A binder for this site on the large ribosomal subunit protein bL9, from an unclassified gammaproteobacterium, had to cover a chemically mixed surface. Aromatic side chains lay among acidic and basic residues and loops with exposed backbone, so nonpolar packing had to be reconciled with charge and hydrogen bonding. Nothing was measured in the lab: the structures were computed, and each effect was judged by how a prediction model rated the interface.

Target sequence, possibly one domain of the protein: MDIILLEKIENLGNIGDKVSVKSGFARNYLIPKGKATVANEQNLLDFEHQRVGLEEKAAKLLKIAEDRASIIKDTTLIIKANIGAEGKLFGSVGTPDIIEFCNSIDFKVTKSEIRMPNGPIKTAGEHQIDFYFHADVSISVKVIIEASNDPQSVDFNPLDISDSDSSSEDIDEN

Starting binder, a 78-residue minibinder: GPEEEERIFREFMEALEKKDFDEVYDLIFEYFGDEDEKELEKLLGALLLVEQAEDEEEMKEFKKEFRQEVMELLRERQ

Predicted structure:
Amino acid sequence: MDIILLEKIENLGNIGDKVSVKSGFARNYLIPKGKATVANEQNLLDFEHQRVGLEEKAAKLLKIAEDRASIIKDTTLIIKANIGAEGKLFGSVGTPDIIEFCNSIDFKVTKSEIRMPNGPIKTAGEHQIDFYFHADVSISVKVIIEASNDPQSVDFNPLDISDSDSSSEDIDEN
Amino acid sequence: GPEEEERIFREFMEALEKKDFDEVYDLIFEYFGDEDEKELEKLLGALLLVEQAEDEEEMKEFKKEFRQEVMELLRERQ
């Protein structure tokens, strides 16, 4: 199915591009969400009338995404987790943990903006994740998983005590 | 339940192995059509990478990402 993009779509094309996609993608998502229109003569003419306005909005969104990326790009995320034998975590570090860290440094990010190419992190040490702020703006950021089960830690939470706003929590659900 | 999650996951993987991307899109909207737009965008973006992969190594990498996104959404529904 041939469509005209009304915004930049990651891995597909730019504003005004005529692209061919699977019908289910266009009819269930791109067209209803206003991200594309069917590629016919009338719709091409309509697009040309609004092209400059769409391009100006796209440039503003790109600039916002670039500014967000520049804030976080040199940050190393340090996440403390309970580490068992051989550096394996008792659970995993996923997108909620990344969001929690970012919130602690006043950097708002959503689940859909986080990409974990190897899935949830299950081992201690150095890892990489990706932030996707815009179709043209993605960055890799380092994540270091450190032990929080230091016996001398003042704020340690052993496996048998609460680590939430509840009074007791034995094991978190995965 | 976990048995249903495994069945749905197998449906996705079988369609993906056959490179029947029309079926993969149909499965996405059948099982995840009511998801938040940002979550759906993330899943659809991962599928576009698989569809557009240029070689076997790239295809394997993108399939891994797509599988992970499907699993993540299935767990959240449980």
């Amino acid at each position: 199915m041939d469509i005209i993009l009304l915004e930049k779509i990651e891995n597909l094309g730019n504003i005004g591009d005529k692209v061919s996609v699977k019908s289910g993608f266009a009819r269930n998502y791109l067209i209803p969400k206003g991200k594309a229109t069917v590629a016919n003569e009338q719709n091409l003419l309509d697009f040309e009338h609004q092209r400059v306005g769409l391009e100006e909005k796209a440039a503003k969104l790109l600039k916002i995404a670039e500014d967000r990326a520049s804030i976080i790009k040199d940050t190393t995320l340090i996440i403390k987790a309970n580490i068992g034998a051989e550096g394996k975590l008792f659970g995993s570090v996923g997108t909620p943990d990344i969001i929690e860290f970012c919130n602690s440094i006043d950097f708002k990010v959503t689940k859909s903006e986080i990409r974990m190419p190897n899935g949830p992190i299950k081992t201690a040490g150095e890892h990489q994740i990706d932030f996707y702020f815009h179709a043209d703006v993605s960055i890799s950021v380092k994540v270091i998983i450190e032990a929080s089960n230091d016996p001398q830690s003042v704020d340690f939470n052993p496996l048998d005590i609460s680590d939430s706003d509840s009074s007791s929590e034995d094991i978190d659900e995965n | 339940g976990p048995e249903e999650e495994e069945r749905i996951f197998r449906e996705f993987m079988e369609a993906l192995e056959k490179k029947d991307f029309d079926e993969v899109y149909d499965l996405i909207f059948e099982y995840f059509g009511d998801e938040d737009e940002k979550e759906l965008e993330k899943l659809l973006g991962a599928l576009l990478l698989v569809e557009q992969a240029e070689d076997e190594e790239e295809m394997k990498e993108f399939k891994k990402e797509f599988r992970q996104e499907v699993m993540e959404l299935l767990r959240e529904r449980q």

At the start, binder helix 2 rested against target K22, F25, N28 and Y29. Helix 3 ran across the site, from target S112 and R115 to F25 and N11, and helix 4 reached target K111. Each variant was made from the working design, the best one up to that point, and compared with it.

## Variant 1: E39Q

E39Q, in binder helix 3, was predicted to be harmless. The glutamate had only grazed target K111 and S112, and the glutamine kept no stable contact. Binder K38 also lost its packing against target S112. The negative charge at position 39 apparently contributed little, and the change was not kept.

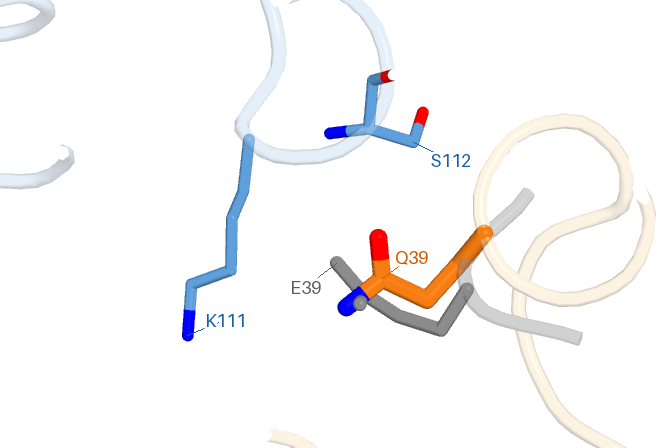
E39Q near target K111 and S112, with the old side chain in gray, the new one in orange and target residues in blue. Dashes in these pictures mark polar contacts in a single prediction; a bond that most other predictions lack is treated as absent in the text.

## Variant 2: K64Q

With K64Q, in helix 4, predicted affinity stayed about level. Neither lysine nor glutamine made lasting contact with the target, which probably explains why the charge could be removed without consequence. The working design kept K64.

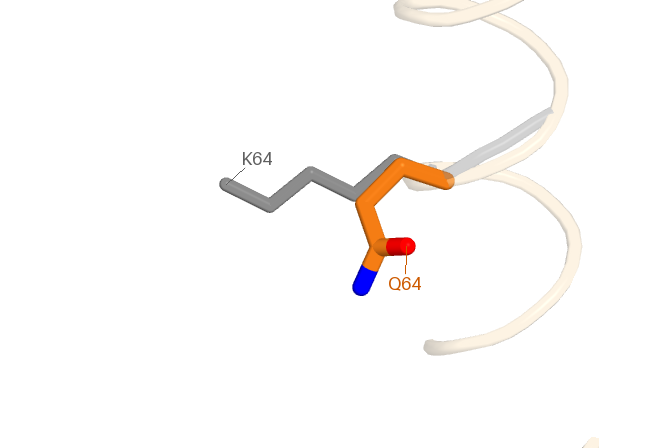
K64Q, with the old binder laid onto the new pose and no target residue near enough to draw.

## Variant 3: F29L

The predicted effect of F29L, in helix 2, was negative. The phenylalanine had packed against target N28 and Y29, whereas the leucine variant could not be placed with confidence. Leucine is also hydrophobic, so the loss suggested that the ring's size or flat face mattered. F29 stayed.

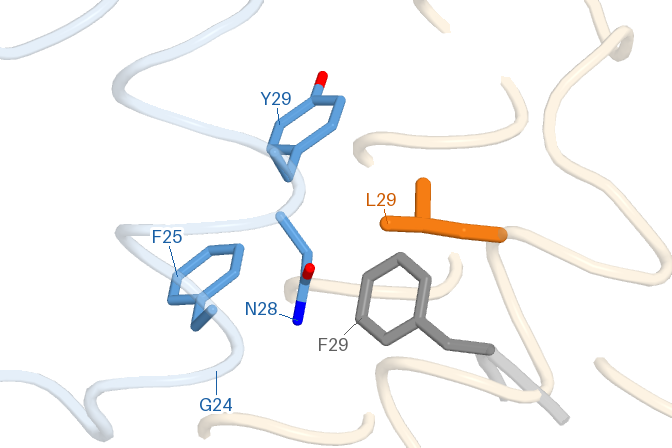
F29L beside target G24, F25, N28 and Y29.

## Variant 4: F29N

F29N underperformed in silico and was dropped. It gave no reliable binding pose, so new contacts could not be read. Asparagine might in principle hydrogen bond to target N28, but like leucine it lacks the broad ring that seemed to suit this patch.

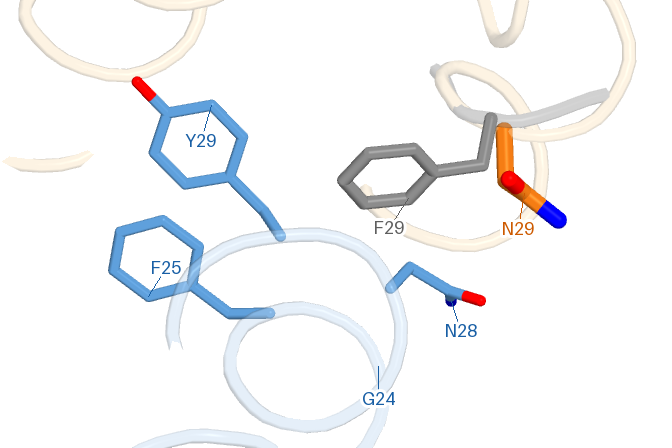
F29N laid onto the earlier design's pose, with target G24, F25, N28 and Y29.

## Variant 5: E41I

E41I, in helix 3, was predicted to be harmful. The glutamate had only brushed target Y29, yet with isoleucine the placement of the binder became uncertain. That faint contact did not explain the loss. The change was discarded.

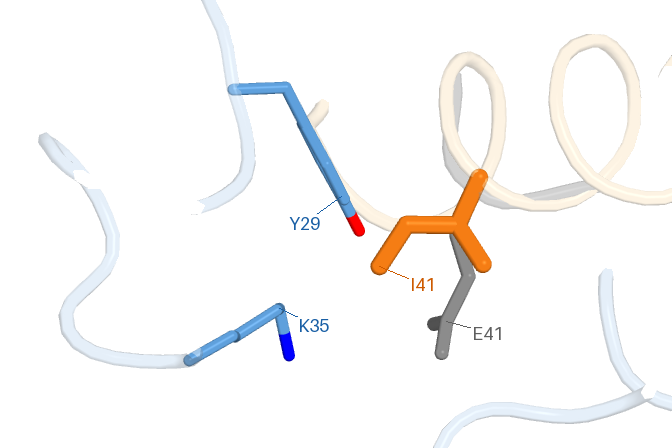
E41I laid onto the earlier design's pose, near target Y29 and K35.

## Variant 6: E39G

E39G brought a predicted gain and entered the working design. Where the glutamate had skimmed target K111 and S112, glycine skimmed only S112, and the new contacts appeared nearby. Binder E41 hydrogen bonded to target Y132, and binder E37 packed against target K35, though it also came close to the like charge of target E7.

Since E39Q had removed the same charge to no effect, the likelier cause was that glycine's small size or flexibility let this end of helix 3 settle differently.

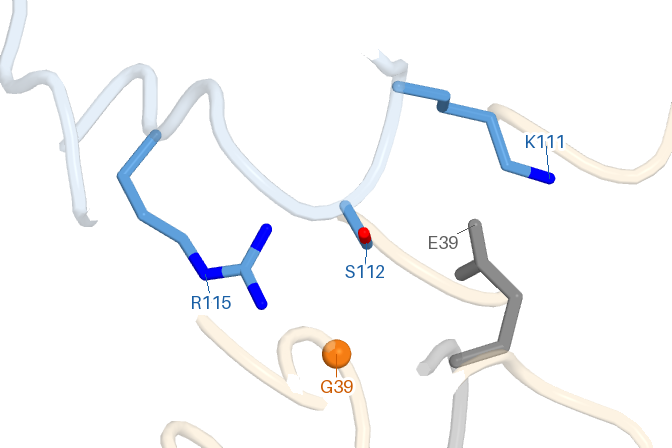
E39G with target K111, S112 and R115.

## Variant 7: K38R

K38R, in helix 3, made little difference to predicted affinity. The lysine had formed a salt bridge with target E113 and packed against S112, E113, Y132 and F133, while lying near the positive R68. Arginine kept the packing on S112 and Y132 and hydrogen bonded to the F133 backbone, but gave up the salt bridge. Binder E41 also lost its bond to target Y132. The gains and losses may have cancelled, and K38 was retained.

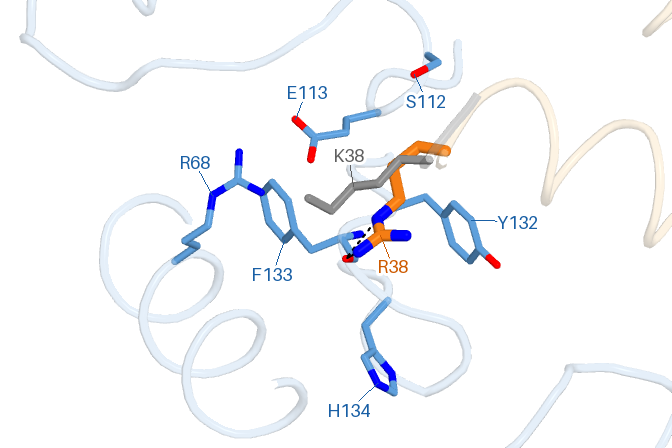
K38R among target R68, S112, E113, Y132, F133 and H134.

## Variant 8: D36E/G45S

Together, D36E/G45S outperformed the working design in silico, and both changes were carried forward. In the loop before helix 3, binder D36 had hydrogen bonded to target S112. The longer glutamate kept that bond, packed against S112 and also bonded to target T110.

Within helix 3, binder G45 had offered only a backbone hydrogen bond to target N11. Serine preserved it, added hydrogen bonds to target E10 and N11, and packed against E10. Both changes plausibly suited their polar surroundings, but neither was tested alone, so the credit could not be divided.

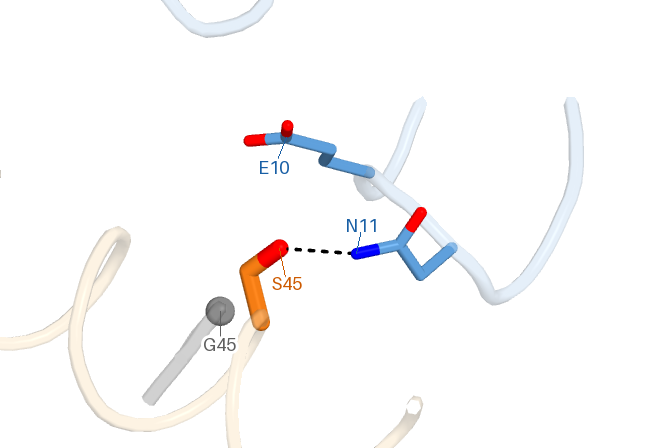
G45S, one of the two changes, beside target E10 and N11.

## Variant 9: L49F

L49F, in helix 3, caused a large predicted loss. Phenylalanine packed against target N11 as leucine had, but binder L48 lost its own contact with N11, and binder F29 lost its packing on target F25. The ring may have been too bulky here and shifted its neighbors off the surface. L49 remained.

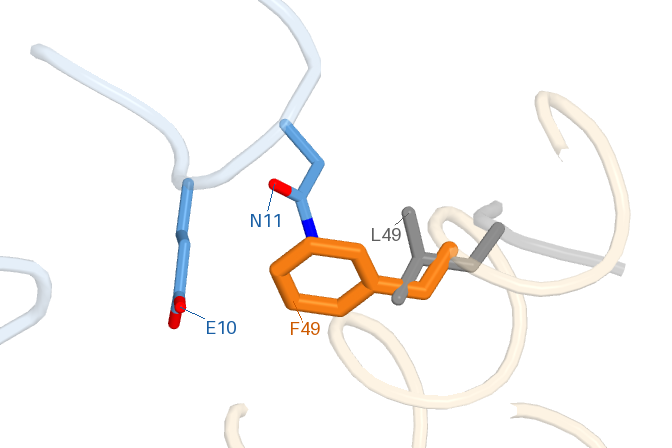
L49F next to target E10 and N11.

## Variant 10: E72Y

Predicted affinity was much higher with E72Y, in helix 4, and the change joined the working design. The glutamate had packed against target R115 and hydrogen bonded to the M116 backbone. Tyrosine did both and also bonded to the backbone of target I114. Its ring offers a broad surface to arginine and its hydroxyl can both donate and accept hydrogen bonds, which probably suited this loop.

Farther away, binder E37 gained packing on target Y29 and K33, binder K38 bonded to the target F133 backbone, and binder E41 no longer lay near the like charge of target E7.

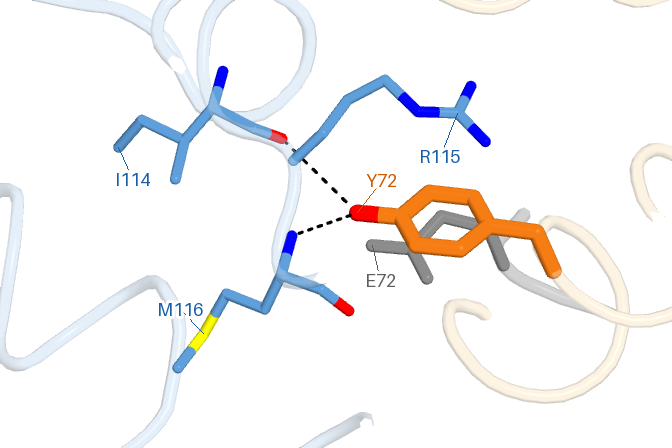
E72Y against target I114, R115 and M116.

## Variant 11: K38E

K38E lowered predicted affinity and was set aside. The lysine's salt bridge to target E113, its bond to the F133 backbone and its packing on S112, E113 and Y132 all disappeared, and the glutamate found no stable partner. Binder E37 also left target Y29 and K33. Given that arginine had been tolerated, the position seemed to favor a long, positive side chain, despite target R68 nearby.

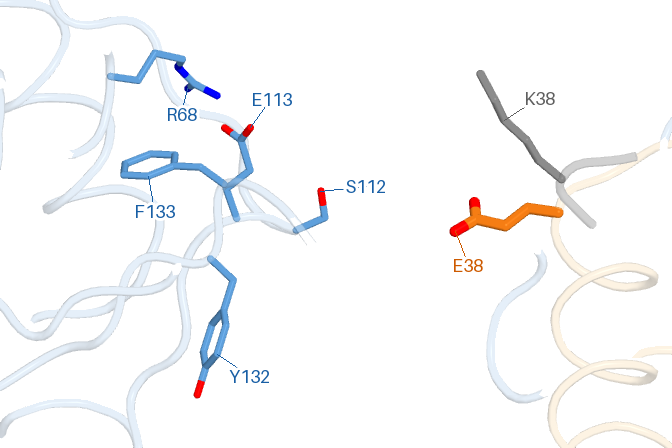
K38E with target R68, S112, E113, Y132 and F133.

## Variant 12: E69L

E69L, in helix 4, was predicted to be very harmful. The glutamate had formed a salt bridge with target R115, and leucine made no persistent contact. Binder Y72 stopped packing on R115, and binder E37 came away from target Y29 and K33, although binder K38 gained a backbone hydrogen bond to R115. The salt bridge may have held the arginine where the tyrosine could lie against it. E69 was kept.

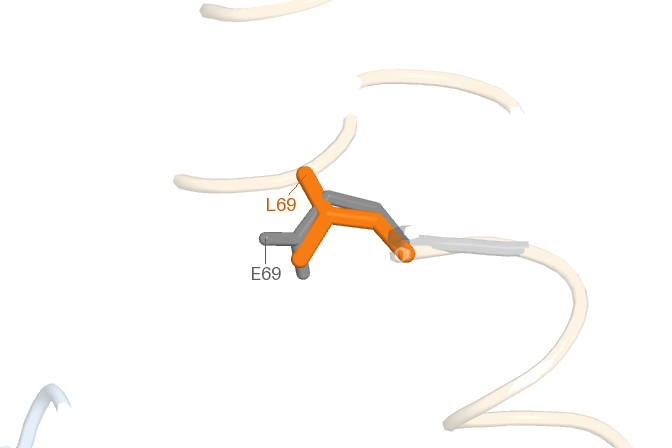
E69L, with the old binder laid onto the new pose and no target residue within drawing range.

## Variant 13: L49V

The predicted effect of L49V was neutral, and the working design was unchanged. Valine packed against target N11 just as leucine had. Read alongside L49F, this suggested that the position could accept a smaller aliphatic group more easily than a large ring.

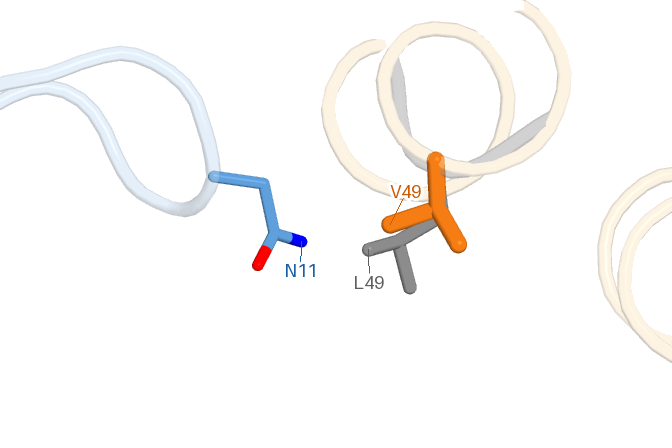
L49V beside target N11.

## Variant 14: E76D

E76D, in helix 4, performed about as well as the working design in silico and was not adopted. The shorter aspartate lost the salt bridge and packing with target K111 but kept the backbone hydrogen bond to it. This salt bridge, possibly weakened by exposure to water, appeared dispensable.

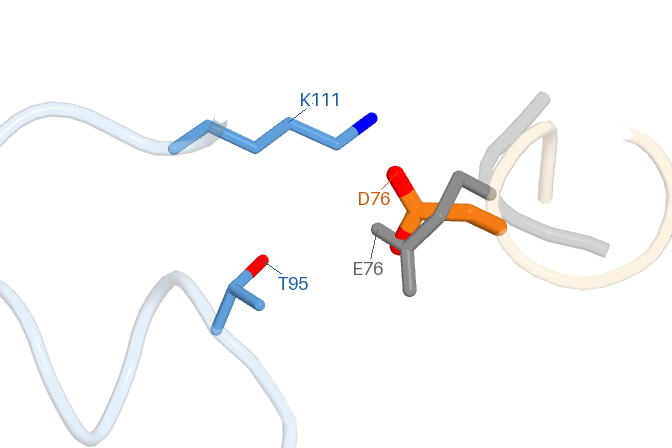
E76D near target T95 and K111.

## Variant 15: E36Y

For E36Y, in the loop before helix 3, predicted affinity was lower, so E36 stayed. The glutamate had hydrogen bonded to target T110 and S112 and packed on S112, while tyrosine held no stable contact. Binder E37 also lost its packing on target Y29 and K33. A carboxylate, whether from aspartate or glutamate, seemed a better partner for the target's hydroxyls than a bulky ring.

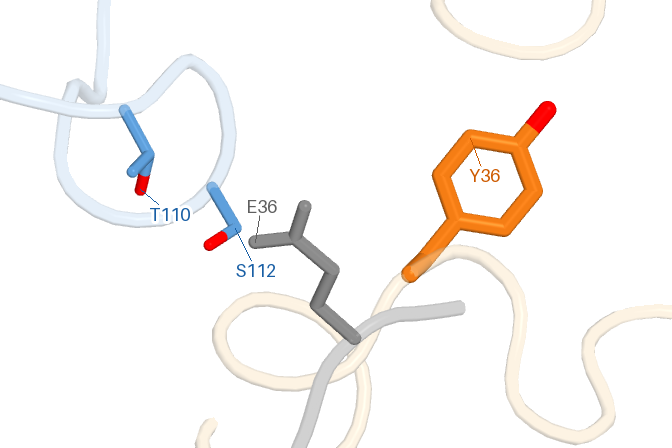
E36Y with target T110 and S112.

## The final design

The best design overall was variant 10, which carried D36E/E39G/G45S/E72Y. It far outperformed the starting binder in silico, and its interface was predicted with confidence.

Final sequence: GPEEEERIFREFMEALEKKDFDEVYDLIFEYFGDEEEKGLEKLLSALLLVEQAEDEEEMKEFKKEFRQEVMYLLRERQ

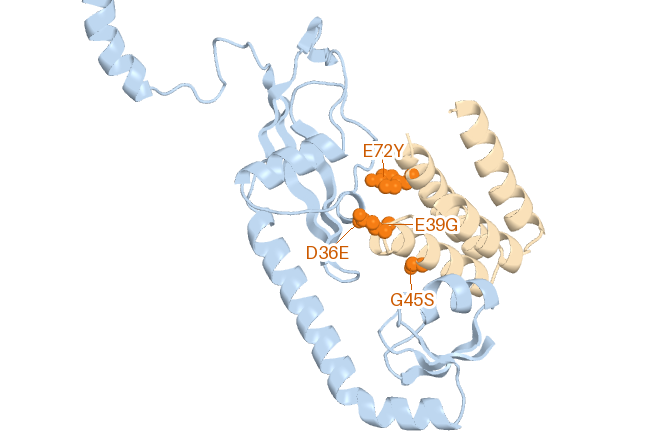
The whole final complex, with the target in pale blue, the binder in pale orange and the side chains that differ from the start as orange spheres.

Against target F25, N28 and Y29, the predictions favored an aromatic ring at binder position 29. Binder Y25, L40, L44 and L48 completed the packing around that patch but were never varied. At target R115, the favored arrangement was a glutamate at binder position 69 for the salt bridge and a tyrosine at 72 to pack on the arginine and bond to the adjacent backbone.

Around target T110, S112, E113 and Y132, the predictions favored an acidic residue at binder position 36, a long basic one at 38, glycine at 39 and glutamate at 41. Near target N11, they favored leucine or valine at binder position 49, with serine at 45 supported only in combination with E36. They disfavored bulky rings at 36 and 49, charge reversal at 38, loss of the ring at 29, and hydrophobic replacements for the glutamates at 41 and 69.